# Mutating a minibinder against a Sphingomonadales serine hydrolase

The binder covers a surface of this Sphingomonadales serine hydrolase that is built mostly from loops, with a few helical segments. Arginines offer positive charge there, while prolines, glycines and scattered hydrophobic side chains offer places for close packing.

Target sequence: MRFQAIFPTVLAPIALIASGCGGDDSPAPPPVQGPTPNPSPTPTPTPTPTTSVRFEPVIGAIEAYQDNDFAVLVGDGSGTIFTYTKGVFQLDQQRAIASASKWLTATTIMRLVDQGLLSLADNPQTYLTYWTSDAMDDRSRVTLEQLLSFTSGFNARPGSLGCVNTGASALQNCVRSIYDDGLDAVPGDTYSYGPEHMQIAAAMAEVATGKAYGDIFVEQISIPLGLSNASRFVSPSLTNPLASGGAASTAEDYALFLTKLLADEIVADRATLLADRTNSVAIEFRPQGASEFGDWHYALGAFVECDNPSFDADCADDRIYSSPGSFGWTPWIDLENGYWGLIARRGERNTARVAVELEQQLQPLIVAALAN

Starting binder sequence: FKEQLEEVKKNYEEMKERGAEEEVLEEVKKLIEQTEEAIEDGDDADDILDLMADVRILYYNFLEQ

Folding the sequences together gives this model.
Amino acid sequence: MRFQAIFPTVLAPIALIASGCGGDDSPAPPPVQGPTPNPSPTPTPTPTPTTSVRFEPVIGAIEAYQDNDFAVLVGDGSGTIFTYTKGVFQLDQQRAIASASKWLTATTIMRLVDQGLLSLADNPQTYLTYWTSDAMDDRSRVTLEQLLSFTSGFNARPGSLGCVNTGASALQNCVRSIYDDGLDAVPGDTYSYGPEHMQIAAAMAEVATGKAYGDIFVEQISIPLGLSNASRFVSPSLTNPLASGGAASTAEDYALFLTKLLADEIVADRATLLADRTNSVAIEFRPQGASEFGDWHYALGAFVECDNPSFDADCADDRIYSSPGSFGWTPWIDLENGYWGLIARRGERNTARVAVELEQQLQPLIVAALAN
Amino acid sequence: FKEQLEEVKKNYEEMKERGAEEEVLEEVKKLIEQTEEAIEDGDDADDILDLMADVRILYYNFLEQ
Repeated sequence: MRFQAIFPTVLAPIALIASGCGGDDSPAPPPVQGPTPNPSPTPTPTPTPTTSVRFEPVIGAIEAYQDNDFAVLVGDGSGTIFTYTKGVFQLDQQRAIASASKWLTATTIMRLVDQGLLSLADNPQTYLTYWTSDAMDDRSRVTLEQLLSFTSGFNARPGSLGCVNTGASALQNCVRSIYDDGLDAVPGDTYSYGPEHMQIAAAMAEVATGKAYGDIFVEQISIPLGLSNASRFVSPSLTNPLASGGAASTAEDYALFLTKLLADEIVADRATLLADRTNSVAIEFRPQGASEFGDWHYALGAFVECDNPSFDADCADDRIYSSPGSFGWTPWIDLENGYWGLIARRGERNTARVAVELEQQLQPLIVAALAN
Repeated sequence: FKEQLEEVKKNYEEMKERGAEEEVLEEVKKLIEQTEEAIEDGDDADDILDLMADVRILYYNFLEQ
């Protein structure tokens, strides 16, 4: 045995205290109970923070919010600090996360860049044999950086009826069709939110690795970060997953992703991932919710949030990044204040901006809670 | 959306034929009905696609059983 004998139990000094253990099981008096508890309406009981009165203003805003079936999580680089569930939402419930997929795709691709399998300067023709190398054809000038920042000029709008939303297609065949349809703008001239940019990036990644995009995500993000198998790219199909919107996840898995992102544990150069890519780029199209709260810019797969009508040094210094989904799955990080937030929500149709509104209301309340 | 709606309807019928739980079938049926209503109402295309994404999640989870 590696240890000396156990010290004797200290019963002698305390034995006088224990002398009362005569086994008297006298029933406690019945509790003197007043009238039934006040039936004042309270929200459906949910787990409350066990350790912090500091989050009472955050809870107050959540309870005042009109939706009744969602969760809010707040954490840091070590994990979740605060969880509040409204209604019957389950933290391990798998949901389509829509555009919160874009952050997952950007980090997946950047891990391949870290391994030297891709470069942000790469053109698609390095990987896609049908892609033109003709310098007179502007498609030859598209870069992986532009594909991840939505500045490539492939400006199909969200919900286009092309192959990106067709379950019977294959990703490589879909990207060939996108190529054949051609550019809508000169590469680098405009920012336009849409599904085609990241589909091309995913096709490049498939060739660079020899693997299907869904498997690349699992190998690069899910396994290394310890996500469950509930986080995966499935829509519109396993053979043609939409890199910009086709993921499912859970609140627990996405919280773990945000934890690792804030801890700077996902990519080799987080500053490259989060750099403002649209500072000098004309805005062609922003989705609803991203244009109502200020002049948001874009990084790789995420917005750079800005409360001002024009992006300025205060917005750059705030260092707040988000990837809101169309039904209100709303993840963000705040590098200046050292926290991440998640609104785990699948709301009613046409309510994505309502979740972003809640995010905006919560931000100063969370900062105040963390300062105390 | 007609082609994509037909795809998710085929997924539902396959689940039904293969004996998916009634609670799951009812959820998929409700999502398809919501998708049809959203198309008729002229909702944003992303919202319509995200409704169908919920069906595809339930379908692929069923296939993994």

The 65-residue binder has three helices. Helix 1 meets the target around N165 to G167, the acidic end of helix 2 faces target R349, and helix 3 supplies most of the interface. Every structure and binding outcome described here is computed, not measured. Each mutant is made from the template, the best design so far, and is compared with it.

## D50S

The D50S mutant ranks worse than the starting design. Binder D50, on helix 3, hydrogen-bonds to target S326 and lies against F327. Serine is shorter and uncharged, so it may fill this site less well. The mutant cannot be placed reliably on the target, however, so its contacts are unknown. The starting design remains the template.

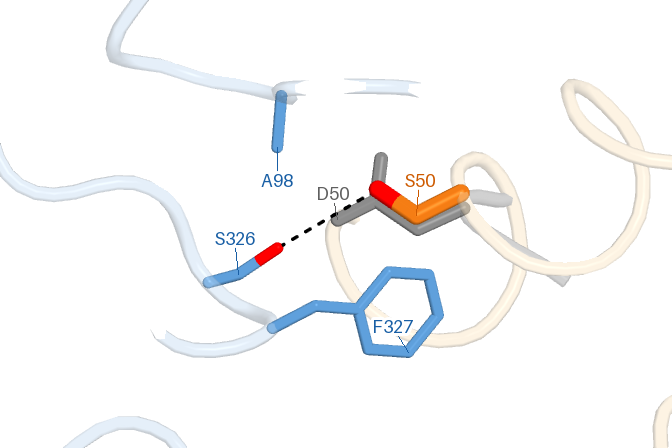
D50S beside target A98, S326 and F327, with the old side chain in gray, the new one in orange and target residues in blue. Each close-up shows one of several predicted models, with close polar atoms joined by dashes; the text follows the consensus of the predictions, so the two can differ.

## E3P+R56N+Y60A

Together, E3P+R56N+Y60A give a large predicted gain. On helix 3, binder R56 lies against target S235 and P236 and hydrogen-bonds to the P236 backbone; N56 keeps both neighbours and bonds to S235 instead. Binder Y60 contacts target S237 and L238, whereas A60 sits against V234 and L238. On helix 1, P3 gives up only a glancing contact with target T166.

Smaller side chains may let helix 3 settle against this target loop, and binder E64 now also reaches L238, but no single mutation can take the credit. All three are carried forward in the new template.

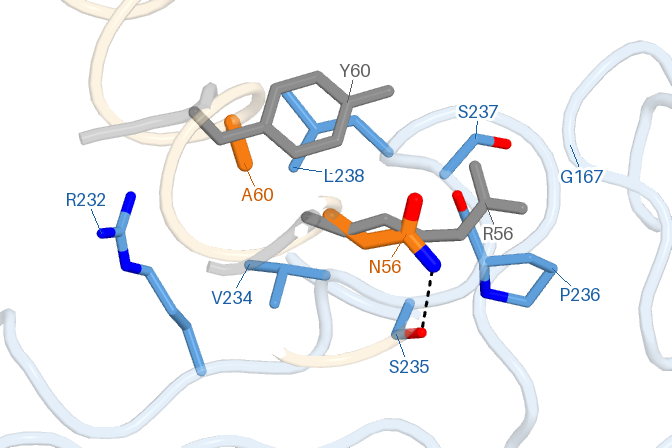
R56N and Y60A with target R232 and the loop from V234 to L238.

## A60T

Predicted binding is weaker with A60T. Binder T60 touches target V234 and L238, just as alanine does, but nearby E64 loses L238 and several more distant contacts change. The branched threonine is probably too bulky for a spot where the helix approaches the loop closely. The template keeps A60.

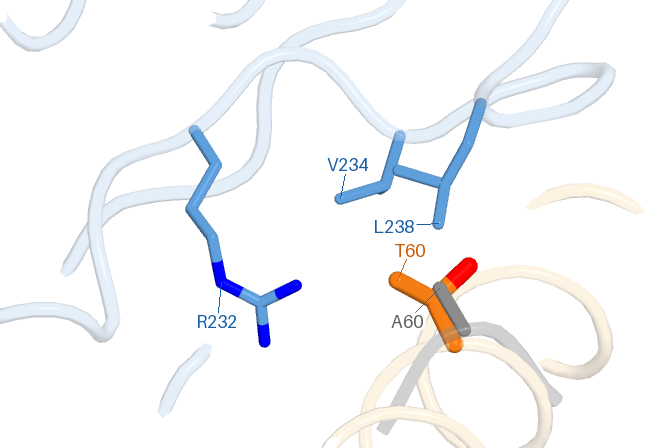
A60T beside target R232, V234 and L238.

## Q4A+E37W+D41H

The Q4A+E37W+D41H mutant underperforms by a wide margin in silico. Binder E37 and D41, on helix 2, both form salt bridges with target R349, and neither tryptophan nor histidine holds a contact in their place. On helix 1, A4 only grazes target N165, against which Q4 rests. Lost charge pairing is a likely cause, although its cost cannot be separated from that of Q4A. None of these mutations is kept.

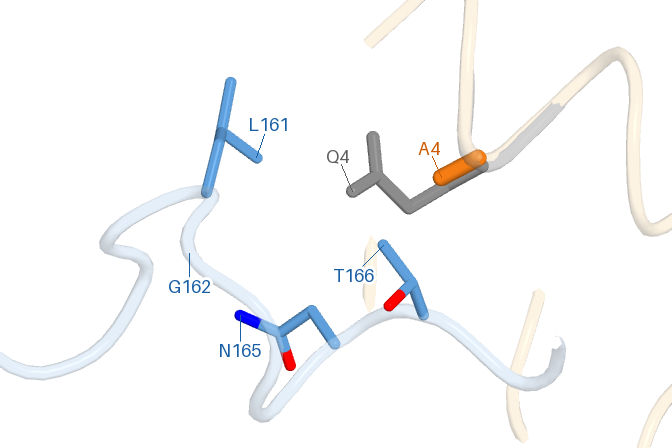
Q4A beside target L161, G162, N165 and T166.

## I39E+L51A+I57L

A large predicted loss follows from I39E+L51A+I57L. On helix 3, binder I57 fits against target Q94, A96 and A248, and leucine trades A96 for R95 and V234. A51 loses the faint contacts of L51 with target F327 and R349. Position 39, on helix 2, has no lasting target contact in either form.

These changes do not clearly explain so large an effect. Removing hydrophobic side chains at 39 and 51 might disturb the binder's own fold. The template is unchanged.

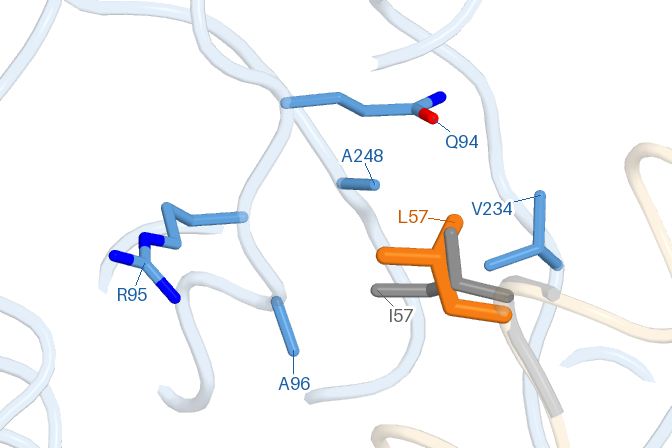
I57L among target Q94, R95, A96, V234 and A248.

## E64Q

E64Q leaves the ranking about the same. Near the end of helix 3, binder E64 forms a salt bridge with target R232 and touches L238. Glutamine, similar in shape but neutral, hydrogen-bonds to R232 and keeps the L238 contact. A polar partner appears sufficient for this arginine. With no gain, the template retains E64.

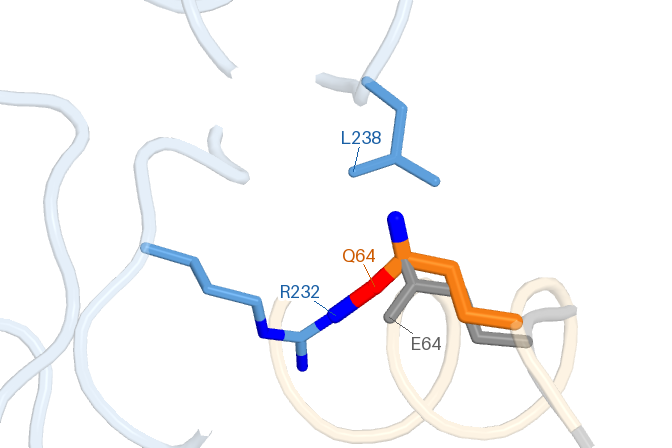
E64Q beside target R232 and L238.

## Q4M

Q4M underperforms in silico. Methionine preserves the contact of binder Q4 with target N165 and adds G162, while binder D46 and E64 lose target S326 and L238, respectively. A nonpolar side chain may be a poor match for the amide and backbone groups here, though the local contacts show no clear defect. Q4 stays.

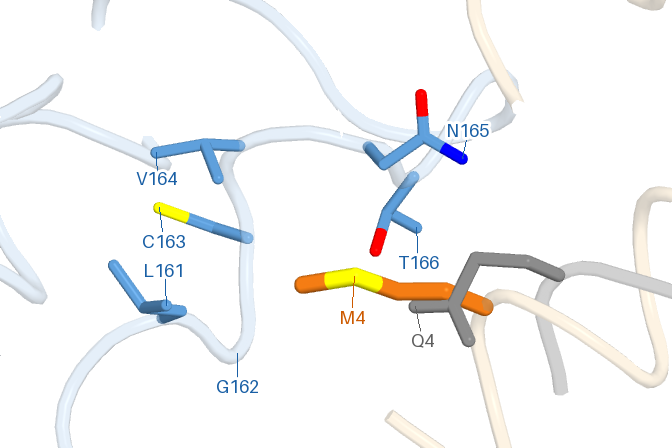
Q4M beside the target stretch from L161 to T166.

## L63V

Predicted binding is essentially unchanged by L63V. Binder L63, late in helix 3, leans on target L238, and the shorter valine no longer holds that contact. This peripheral interaction therefore seems to contribute little. The template keeps L63.

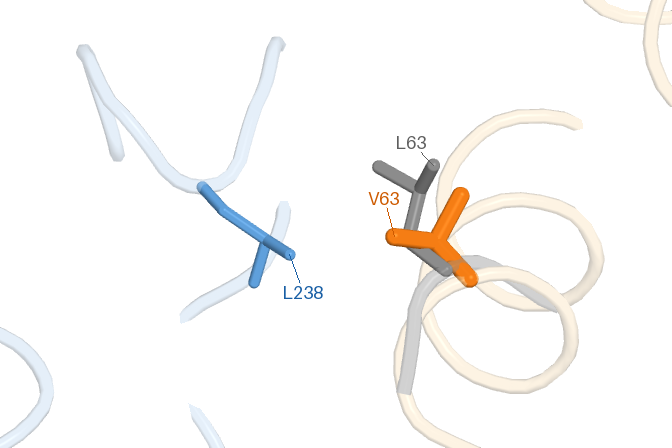
L63V beside target L238.

## N56S

The N56S mutant ranks worse. Binder S56 still lies against target S235 and P236, but it lacks the hydrogen bond that asparagine makes to S235. Serine probably has too little reach to engage this loop as fully, and the mutation is not carried forward.

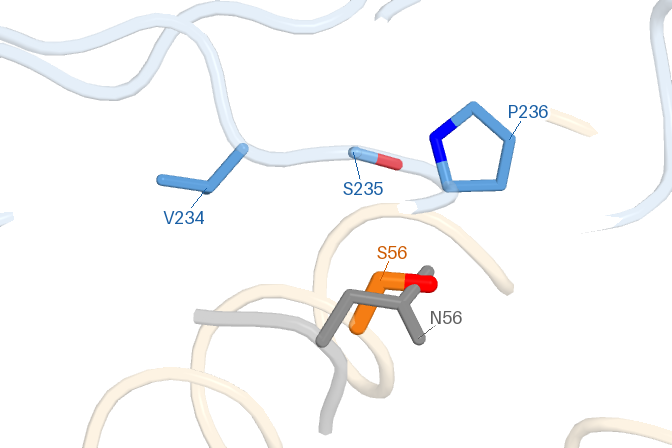
N56S beside target V234, S235 and P236.

## E7H+D50V+I57Y

With E7H+D50V+I57Y, predicted binding is far weaker. In the template, binder E7 hydrogen-bonds to the backbone of target G167 and A168, D50 rests against F327, and I57 meets Q94, A96 and A248. The mutant yields no trustworthy binding geometry, so new contacts cannot be assigned. Losing two carboxylates or crowding the isoleucine site with an aromatic ring could each contribute. The template stands.

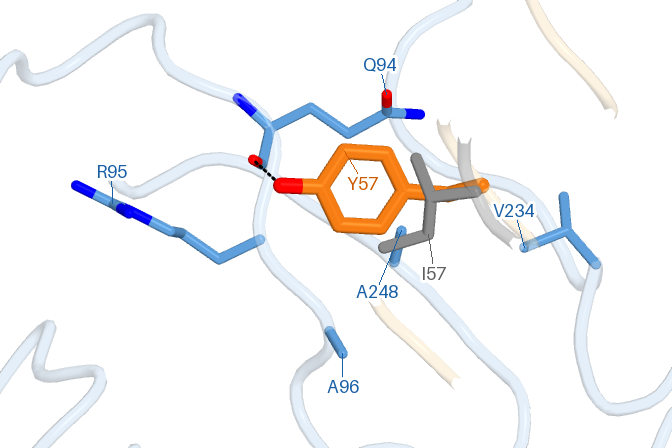
I57Y among target Q94, R95, A96, V234 and A248.

## E7L

E7L brings a predicted loss. Leucine on helix 1 still touches target G167, but it loses T166 and the hydrogen bonds to the G167 and A168 backbone. A carboxylate can accept hydrogen bonds from exposed backbone amides and a hydrocarbon cannot, which plausibly explains the result. Binder E7 is retained.

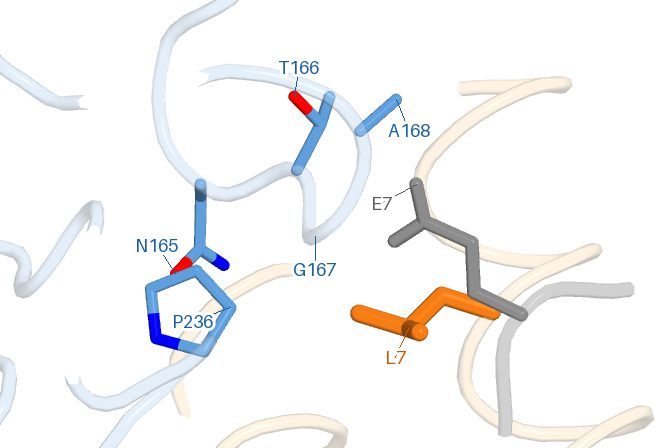
E7L with target N165 to A168 and P236.

## Q4T+E37D+A60Y

The combination Q4T+E37D+A60Y ranks far worse. Binder T4 maintains the contact with target N165. D37 keeps the negative charge but is one methylene shorter, and the salt bridge to target R349 fades to a marginal contact. Y60 only brushes target V234 and S237, where alanine sits against V234 and L238.

The result fits a need for reach at 37 and small size at 60, although this mutant isolates neither. All three mutations are discarded.

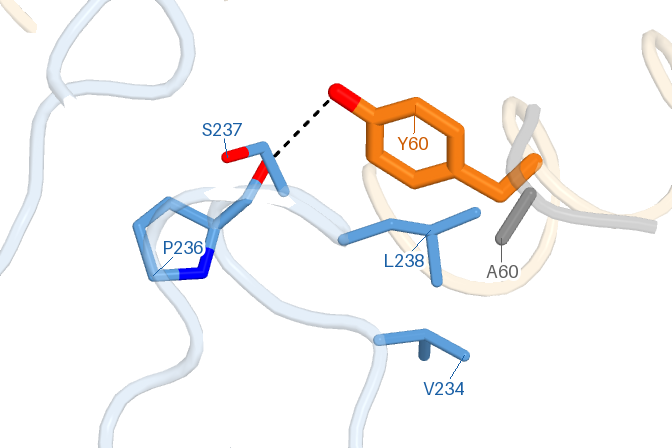
A60Y beside target V234, P236, S237 and L238.

## A38G

A38G outperforms the template in silico. The methyl group of binder A38, on helix 2, lies against target R349; glycine leaves little of that contact, and the binder shifts on the target. Binder Q34 gains a hydrogen bond to target E348, and Q4 gains one to the V164 backbone along with a contact to T166. Among the losses are the bond from binder N56 to target S235 and the contact of I57 with Q94.

Removing the methyl group may allow a better overall seating. This mutant becomes the template.

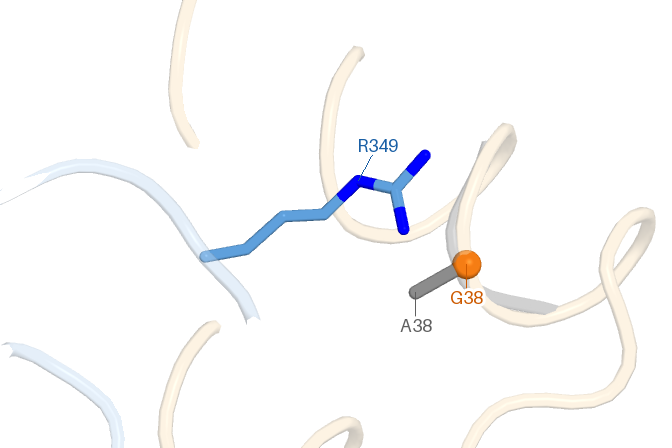
A38G beside target R349, with the old binder laid onto the new pose.

## D41N+D44V+D50S

Predicted binding weakens with D41N+D44V+D50S. Binder N41 loses the salt bridge to target R349, and V44, in the loop before helix 3, loses the contact with F285. S50 still touches target F327 but gives up A98 and the hydrogen bond to S326. The binder shifts again, and its Q34 bond to target E348 disappears.

D50S also ranks worse alone, so it probably contributes, but the other two mutations may add to the cost. None is kept.

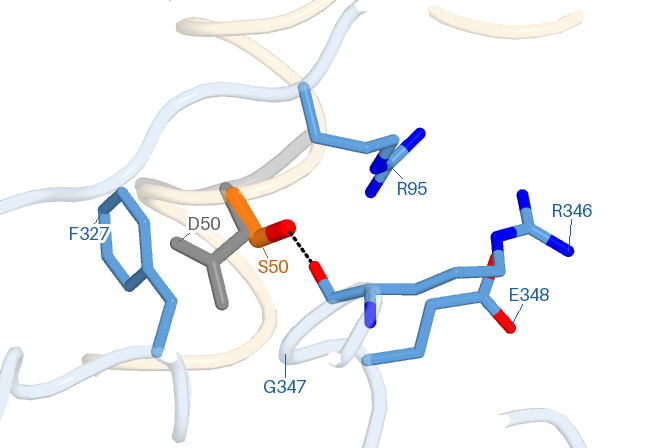
D50S with target R95, F327 and R346 to E348, with the old binder laid onto the new pose.

## N56H

The N56H mutant ranks about level with the template. Both side chains lie against target S235 and P236, and in this template binder N56 has no hydrogen bond to S235 to lose. A medium-sized polar residue of either kind seems adequate. N56 remains.

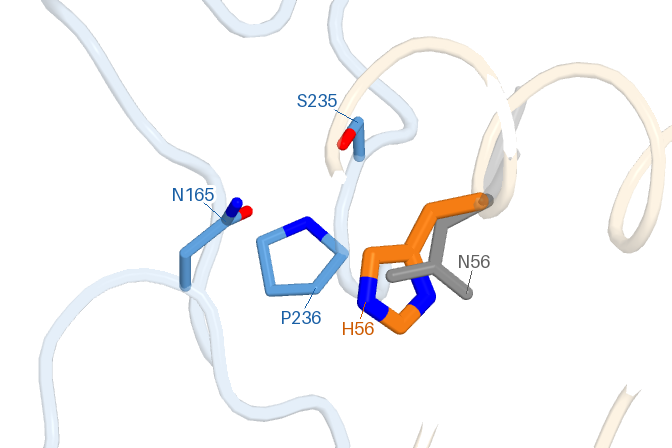
N56H with target N165, S235 and P236.

## A53L

Predicted binding is stronger with A53L. Binder A53, midway along helix 3, engages the target only through a backbone hydrogen bond to S235. Leucine keeps that bond and adds side-chain contacts with target S235, P236, L242 and G245, apparently filling a partly hydrophobic space that alanine leaves open.

Elsewhere, binder F1 and A45 gain contacts with target P158, while Q4 loses N165 and its hydrogen bonds to the target backbone. The new packing seems to outweigh those losses, and A53L is carried forward.

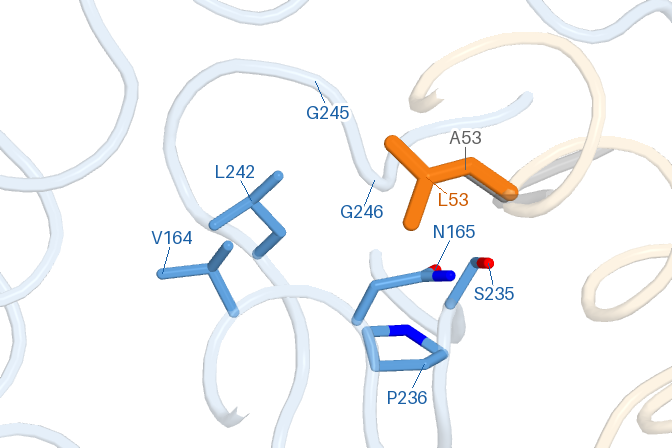
A53L among target V164, N165, S235, P236, L242, G245 and G246.

## The resulting design

The best design is E3P+A38G+A53L+R56N+Y60A. It ranks far better than the start, and its interface is predicted with confidence.

Final binder sequence: FKPQLEEVKKNYEEMKERGAEEEVLEEVKKLIEQTEEGIEDGDDADDILDLMLDVNILYANFLEQ

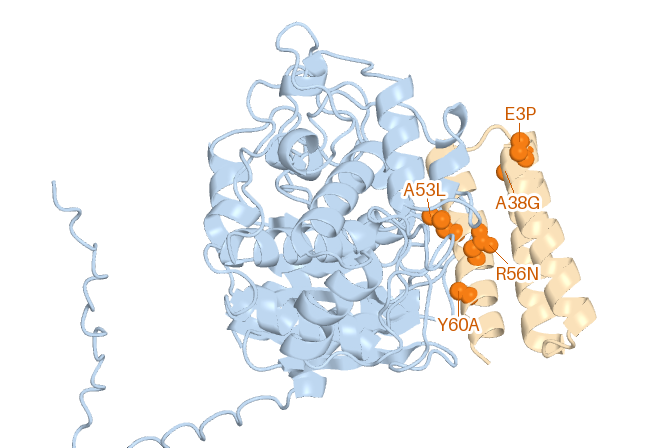
The whole final complex, with the target in pale blue, the binder in pale orange and side chains that differ from the start as orange spheres.

## What this target wants from a binder

The predictions favor a helix 3 whose side chains are sized to the target's loops: leucine at 53 to reach P236 and L242, asparagine or histidine at 56 beside P236, and alanine at 60 against V234. Binder L51 and I57 add packing against target F327 and around A96 and A248, though their replacements appear only in combined mutants.

They also favor acidic groups with enough reach. Binder E37, D41 and D43 surround target R349, with glycine nearby at 38. Binder D50 bonds to target S326, and E7 to the G167 backbone. Modelled salt bridges also join binder K30, D46 and D54 to target E348, R157 and R346, respectively, but no mutant tests them. The binder's tail is more tolerant, accepting valine at 63 or glutamine at 64.

On these predictions, the changes to avoid are neutralizing or shortening the acids facing target R349, removing the carboxylates at binder positions 7 and 50, placing methionine at 4, shrinking 56 to serine and adding bulk at 60.